User: The target is single-stranded DNA-binding protein (SSB domain) from Bordetella bronchiseptica.

Target sequence: VNKVILVGNLGRDPEVRYSPDGAAICNVSIATTSQWKDKASGERREETEWHRVVMYNRLAEIAGEYLKKGRSVYIEGRLKTRKWQDKDTGADRYSTEIVADQMQMLG

Starting antibody Fv, numbered sequentially along each chain: VH: EVQLVQSGAEVKKPGASVKVSCKASGYTFKDHQMHWVRQAPGQGLEWIGGIIVIFGLTKYRQKFQGRVTMTADTSTSTVYMELSSLRSEDTAVYYCARTIDSDLNKPGVYAMDVWGQGTLVTVSS VL: DVQVTQSPSSLSASVGDRVTITCRSSQSLYAESKRYHLSWYLHKPGKAPQLLIYEVSKRASGVPDRFSGSGSGTDFTLTISSLQPEDFATYYCMQQSVSTATFGQGTKVEIK

Predicted complex (target, then binder):
């Protein structure tokens, strides 16, 4: 099973671009924040993780029109890792994105 | 058979509100957008606004912003348009219409392929 | 705001005539989307509007092949190759996006 579920907030306004074939592509960054209590000190701690989310086609166009920086969203999708080559070193590099197939705007 | 059936004619006084319903059947209601278009006497078609039913997201023509509200009830497959602060120039036939596109994973097709029968709203003192 | 303007506002024609109606947008519709979101509708008094053509040139289901659409950029046309008695009506072009739509002012086609 390859499934990702996120509830988080947009880091910036979404941008929509189009592939050579005319398919809409919307990339967003979604922040999720974990909170816990430090066992030694008793202090509250938090950590923010940023997720790269991509949406396609009609979902992308809807997202580009209606999502804004800071908006809370629910995302369902799958992980997709793409390989690319570092231009300066020639080394293989890997980028992991979440390809969304569902989205809900939260309140 | 895909159908959109609208509520009956209304007569209103200036300053009142009207709420027109549009009941859908014969297709998966939440998968399509619904739009409202009116025609005043002697005038052309005028787009009022629309709702993306699956998300409950609305967009209105600027001239109606602040006095129109569109909602959807998925349990009854019905869209509503409420227009407030009515004026005589709001006298028109109001149509609901759905868009062709139902699949989020495909490029959008936003033409209006199925229309309701129209609802006459008359605003007179 | 994309605006669309139709020409002519009205015309008179006889059965069998070739009729051409034009629609001009205030800005190019073939921008970032790589697609033209322009459609044509027929409207008769007392009836709901009827979709004829979508995405410039695609005929809607059940629409006779005498109706055709063409165009690109800012200029689009609806052509009726041989006008029939049932074709006397008002015709509208419409530009749309994922969230908005804009109709032209209409072209009334009347019997001569």
């Amino acid at each position: 099973v390859n499934k990702v579920i996120l509830v988080g907030n947009l880091g910036r306004d979404p941008e929509v671009r189009y592939s050579p074939d005319g398919a809409a592509i919307c990339n967003v960054s979604i922040a999720t924040t974990s909170q816990w209590k430090d066992k030694a000190s008793g202090e509250r701690r938090e950590e923010t993780e940023w997720h790269r989310v991509v949406m396609y086609n009609r979902l992308a166009e809807i997202a580009g029109e209606y999502l804004k920086k800071g908006r809370s969203v629910y995302i369902e999708g799958r992980l997709k890792t793409r390989k690319w080559q570092d231009k300066d070193t020639g080394a293989d590099r890997y980028s992991t994105e979440i390809v969304a197939d569902q989205m809900q705007m939260l309140g | 058979e895909v159908q959109l059936v609208q509520s009956g004619a209304e007569v209103k006084k200036p300053g009142a509100s009207v709420k027109v319903s549009c009941k859908a059947s014969g297709y998966t209601f939440k998968d399509h957008q619904m739009h409202w278009v009116r025609q005043a006497p002697g005038q052309g078609l005028e787009w009022i606004g629309g709702i993306i039913v699956i998300f409950g997201l609305t967009k209105y023509r600027q001239k109606f912003q602040g006095r129109v509200t569109m909602t959807a009830d998925t349990s009854t497959s019905t869209v509503y348009m409420e227009l407030s602060s009515l004026r005589s120039e709001d006298t028109a036939v109001y149509y609901c219409a759905r868009t062709i596109d139902s699949d989020l994973n495909k490029p959008g097709v936003y033409a209006m392929d199925v229309w309701g029968q129209g609802t006459l709203v008359t605003v007179s003192s | 705001d994309v605006q669309v303007t139709q020409s002519p506002s009205s015309l008179s024609a006889s059965v069998g005539d070739r009729v051409t109606i034009t629609c001009r947008s205030s800005q190019s519709l073939y921008a970032e989307s790589k697609r033209y979101h322009l459609s044509w509708y027929l409207h008769k008094p007392g009836k709901a509007p009827q979709l004829l053509i979508y995405e410039v040139s695609k005929r809607a289901s059940g629409v006779p092949d005498r109706f055709s659409g063409s165009g690109s950029g800012t200029d689009f046309t609806l052509t009726i190759s041989s006008l029939q008695p049932e074709d006397f009506a008002t015709y509208y072009c419409m530009q749309q996006s994922v969230s908005t739509a804009t109709f032209g002012q209409g072209t009334k086609v009347e019997i001569k």

Model: Every structure and binding outcome here is a computed prediction, with nothing measured.

User: What does the first trial, heavy-chain N105F+P107K with light-chain S33N, do?

Model: Predicted binding is much stronger, and this design becomes the parent for further substitutions. Heavy-chain P107 only grazes target N57, whereas lysine hydrogen-bonds to the target D21 backbone and lies against D21, G22 and A23. Heavy-chain F105 keeps a backbone bond to target N57 and adds packing on target D101. Light-chain N33 loosens contact with target Y18. The lysine's reach plausibly helps, though no substitution is isolated.

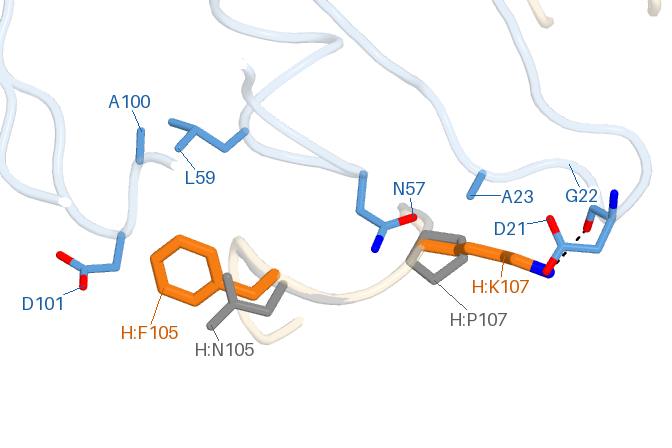
Heavy-chain P107K+N105F near target D21, G22, A23, N57 and D101, with old side chains gray, new ones orange and target residues blue. In every panel, a dashed line is a polar contact in that particular model; some don't hold up in repeat predictions, and the text doesn't count them.

User: What about heavy-chain L57A+S102G with light-chain H37F?

Model: A slight predicted gain makes this the parent. Heavy-chain A57 still meets target Y66 and M105, and nearby heavy-chain F55 now reaches M105, perhaps using the freed room. Heavy-chain G102 retains the backbone bond to target R58. Light-chain position 37 has no steady target contact either way.

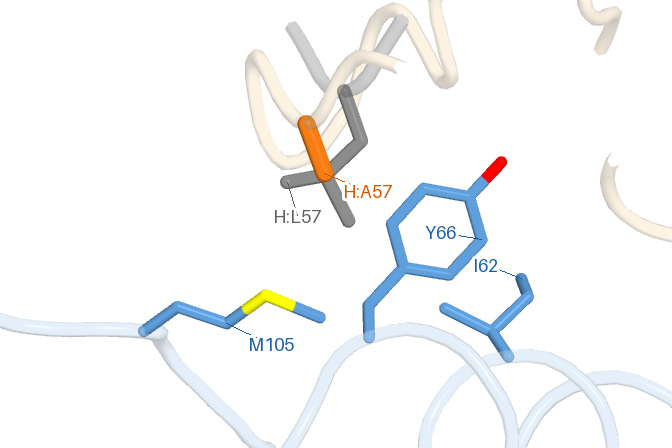
Heavy-chain L57A beside target I62, Y66 and M105.

User: And heavy-chain G102S+F105N+G108A?

Model: The predicted loss is large, so the parent stays. Heavy-chain position 102 loses its backbone bond to target R58, and 105 its packing on target D101. Alanine at 108 presses on R58, which glycine hardly reaches, so the added side chains may crowd this CDR-H3 loop.

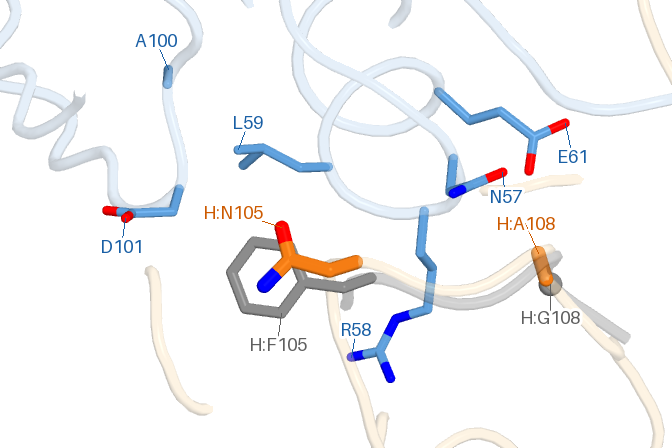
Heavy-chain F105N+G108A with target N57, R58, E61 and D101.

User: How does heavy-chain D31Y+F105N+G108R fare?

Model: Predicted binding is much weaker. The arginine adds a salt bridge to target E61 and a bond to the target G22 backbone. The tyrosine keeps the backbone bond to target R58, and the asparagine trades packing on target D101 for a hydrogen bond. Heavy-chain F55, A57 and K59 each lose a contact, suggesting that the new bulk shifts CDR-H2.

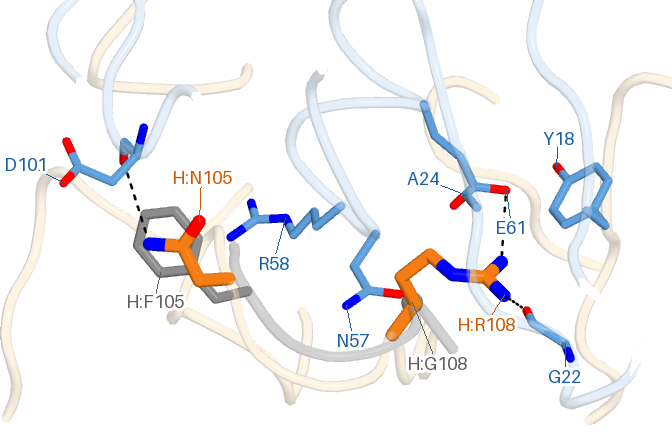
Heavy-chain G108R+F105N among target G22, N57, R58, E61 and D101.

User: What happens with heavy-chain G102N+F105N+K107P?

Model: It brings a large predicted loss. Proline rests on target N57 but cannot replace the lysine's bond to target D21. Heavy-chain positions 102 and 31 lose their backbone bonds to target R58, and the phenylalanine's packing on target D101 disappears.

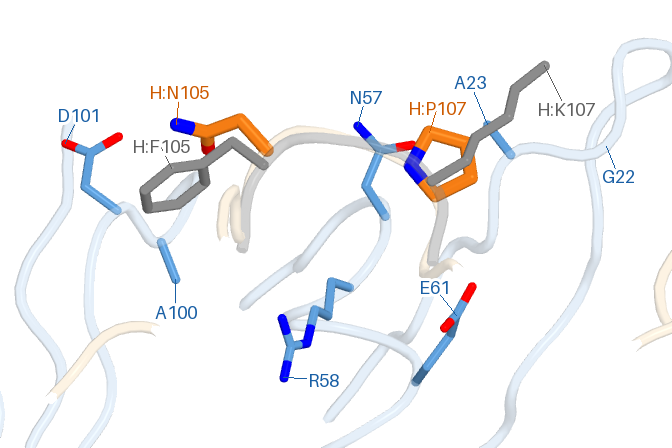
Heavy-chain K107P+F105N near target G22, A23, N57 and D101.

User: And light-chain N33V+S99V?

Model: The pair is predicted to be harmful. Light-chain S99 hydrogen-bonds to target E65, while valine, lacking a hydroxyl, keeps only the packing on target Y66. Light-chain position 33 also slackens against target V16. The missing hydrogen bond is a likely contributor.

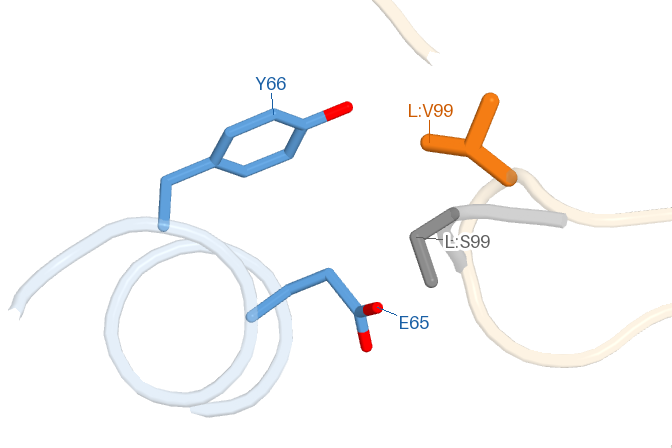
Light-chain S99V beside target E65 and Y66.

User: What follows from heavy-chain D101V+K107S?

Model: Predicted binding is far weaker. In the parent, the aspartate forms a salt bridge with target R58 and the lysine reaches target D21. Valine is uncharged and serine short, but the variant's placement is too uncertain to assign new contacts.

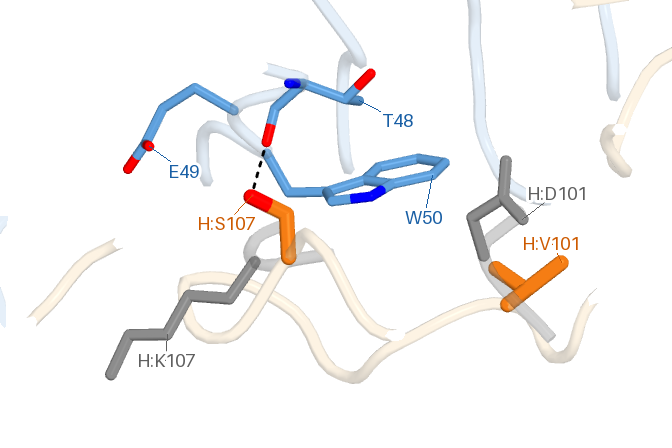
Heavy-chain K107S+D101V, with the parent overlaid on the new pose, near target T48, E49 and W50.

User: How about heavy-chain I100L+D101N+G108A?

Model: This is a predicted loss. Asparagine gives up the salt bridge to target R58, alanine leans on that arginine, and heavy-chain Y110 stops packing against target E61. Neither residue at heavy-chain 100 steadily touches the target.

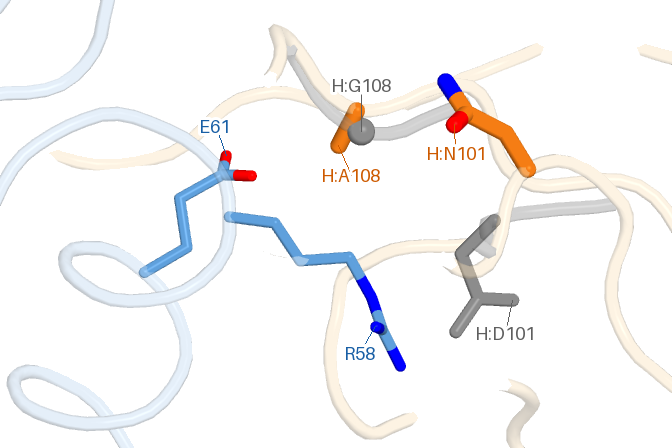
Heavy-chain G108A+D101N with target R58 and E61.

User: And heavy-chain K59F with light-chain S99W?

Model: Together they are predicted to be very harmful. The parent holds target E65 through the lysine's salt bridge and the serine's hydrogen bond. Two bulky aromatics probably suit that carboxylate poorly, though no reliable pose emerges to show it.

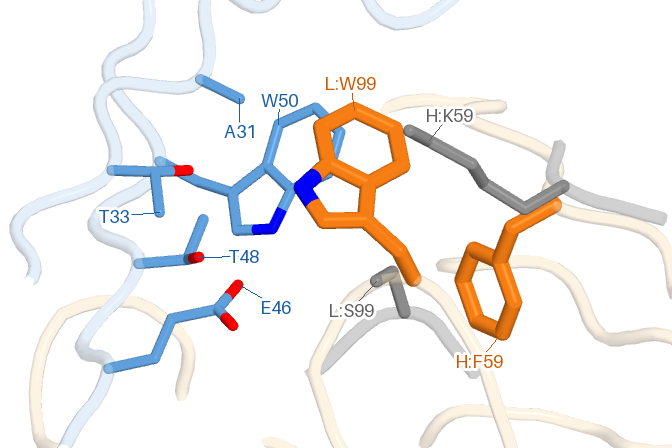
Light-chain S99W and heavy-chain K59F, with the parent overlaid on the new pose, near target E46, T48 and W50.

User: What does heavy-chain K107H with light-chain R35V do?

Model: Predicted binding weakens greatly. The parent's lysine engages target D21 to A23, while its arginine lies against target Y18 and makes a backbone bond there. Shorter side chains may release this patch, but the new contacts cannot be trusted.

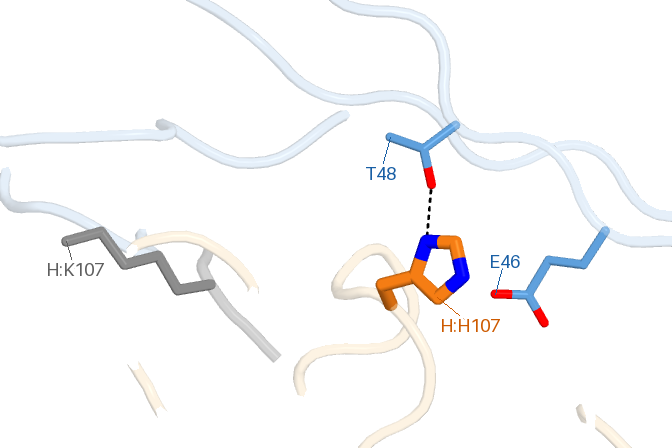
Heavy-chain K107H, with the parent overlaid on the new pose, near target E46 and T48.

User: What about heavy-chain D101G+F105N?

Model: Predicted binding is slightly stronger, and this becomes the parent. The salt bridge to target R58 and the packing on target D101 both go, while heavy-chain L104 gains contact with R58. These contacts do not readily explain the gain. Still, neither lost interaction appears essential, which cautions against blaming F105N alone for earlier losses.

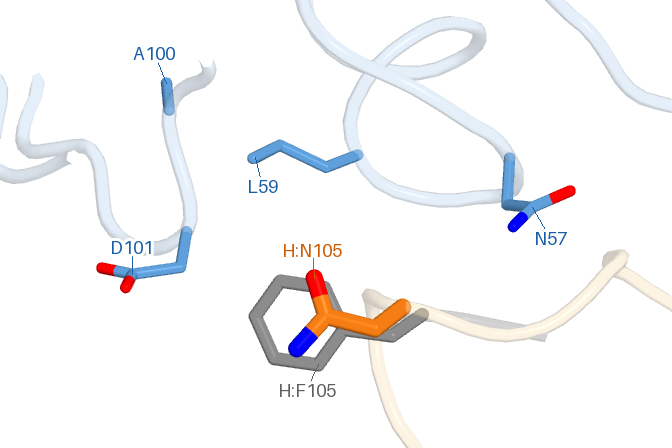
Heavy-chain F105N near target N57, L59, A100 and D101.

User: And heavy-chain I52L+L104I?

Model: The pair is predicted to be harmless, with no clear gain, so the parent stays. Leucine at 52 covers target I62 and Y66 as before. Isoleucine at 104 keeps the backbone bonds to target R58 and L59 and also touches I62. Both sites seem to accept a similar hydrophobic side chain.

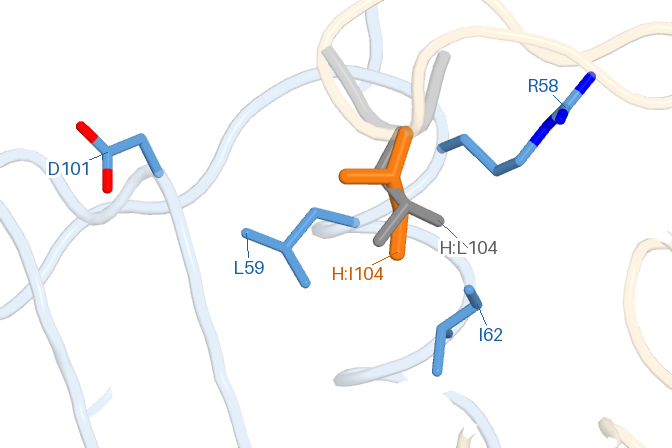
Heavy-chain L104I beside target R58, L59 and I62.

User: How does heavy-chain I100L+K107P+G108A compare?

Model: Predicted binding is weaker. Proline exchanges the hold on target D21, G22 and A23 for contact with N57, and the leucine makes no steady target contact. Alanine again meets target R58, while heavy-chain L104 loses packing on target L59, possibly through crowding.

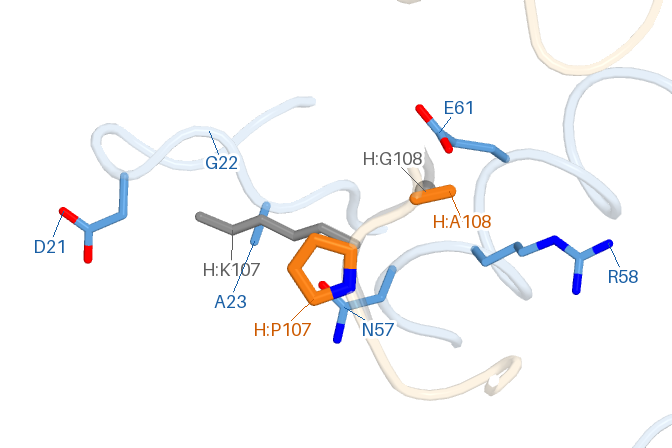
Heavy-chain K107P+G108A among target D21, G22, A23, N57 and R58.

User: What comes of heavy-chain D31E+K106E+K107P?

Model: A large predicted loss results. In the parent, heavy-chain 31 and 106 make backbone bonds with target R58, and 107 reaches target D21. The variant has no dependable pose, but losing two positive charges and adding a negative one may be unfavorable near target D21 and E61.

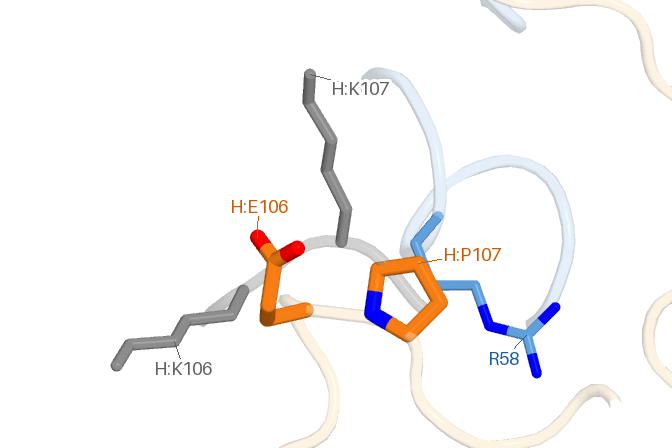
Heavy-chain K107P+K106E, with the parent overlaid on the new pose, near target R58.

User: And heavy-chain D31E+L104S?

Model: These substitutions are predicted to be harmful. Serine preserves the backbone bonds to target R58 and L59 but lacks leucine's packing against them, and the glutamate variant loses position 31's bond to R58. Either change could contribute.

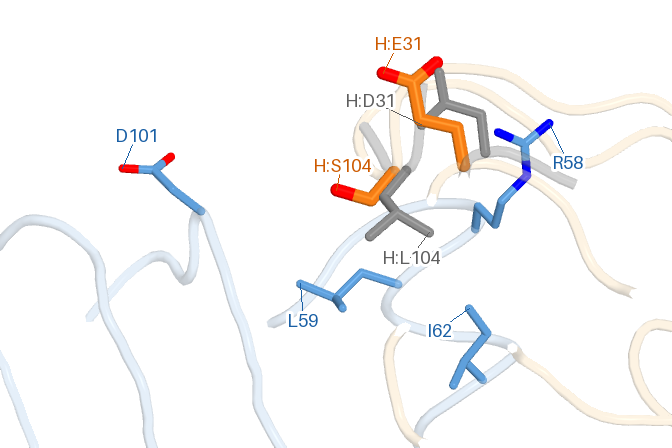
Heavy-chain L104S+D31E with target R58, L59 and I62.

User: Which design is best overall?

Model: The parent from trial 11, whose predicted binding is much stronger than the starting design's, with a confidently modelled interface. It carries heavy-chain L57A+D101G+S102G+P107K and light-chain S33N+H37F.

Final sequence: VH: EVQLVQSGAEVKKPGASVKVSCKASGYTFKDHQMHWVRQAPGQGLEWIGGIIVIFGATKYRQKFQGRVTMTADTSTSTVYMELSSLRSEDTAVYYCARTIGGDLNKKGVYAMDVWGQGTLVTVSS VL: DVQVTQSPSSLSASVGDRVTITCRSSQSLYAENKRYFLSWYLHKPGKAPQLLIYEVSKRASGVPDRFSGSGSGTDFTLTISSLQPEDFATYYCMQQSVSTATFGQGTKVEIK

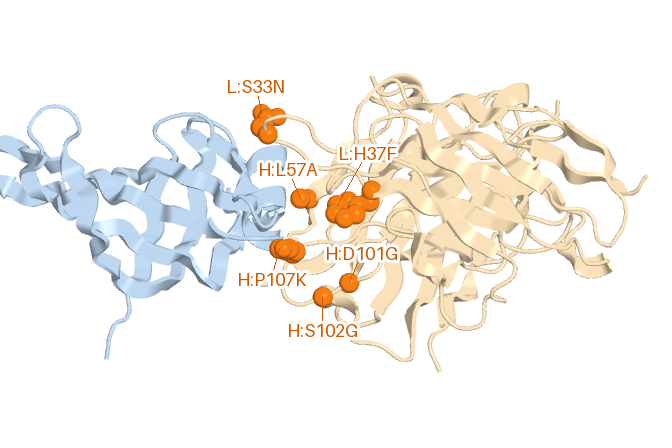
The final complex, with the target pale blue, the binder pale orange and side chains that differ from the start as orange spheres.

User: What does this target want from a binder?

Model: The predictions favor a CDR-H3 backbone that bonds to target N57, R58 and L59 through heavy-chain 102 and 104 to 106, with glycines at 101, 102 and 108. They favor lysine at heavy-chain 107 to reach target D21, and leucine or isoleucine at heavy-chain 104. Hydrophobic heavy-chain 52, 55 and 57 cover target I62, Y66 and M105. Heavy-chain Y110 hydrogen-bonds to target E61, while heavy-chain K59 and light-chain K34 and S99 give target E65 polar partners, with light-chain V98 packed alongside.

They disfavor replacing heavy-chain K107, enlarging G102 or G108, shrinking L104 to serine, and putting nonpolar or aromatic residues in place of target E65's polar partners. Each preference is an inference from substitutions made in combination.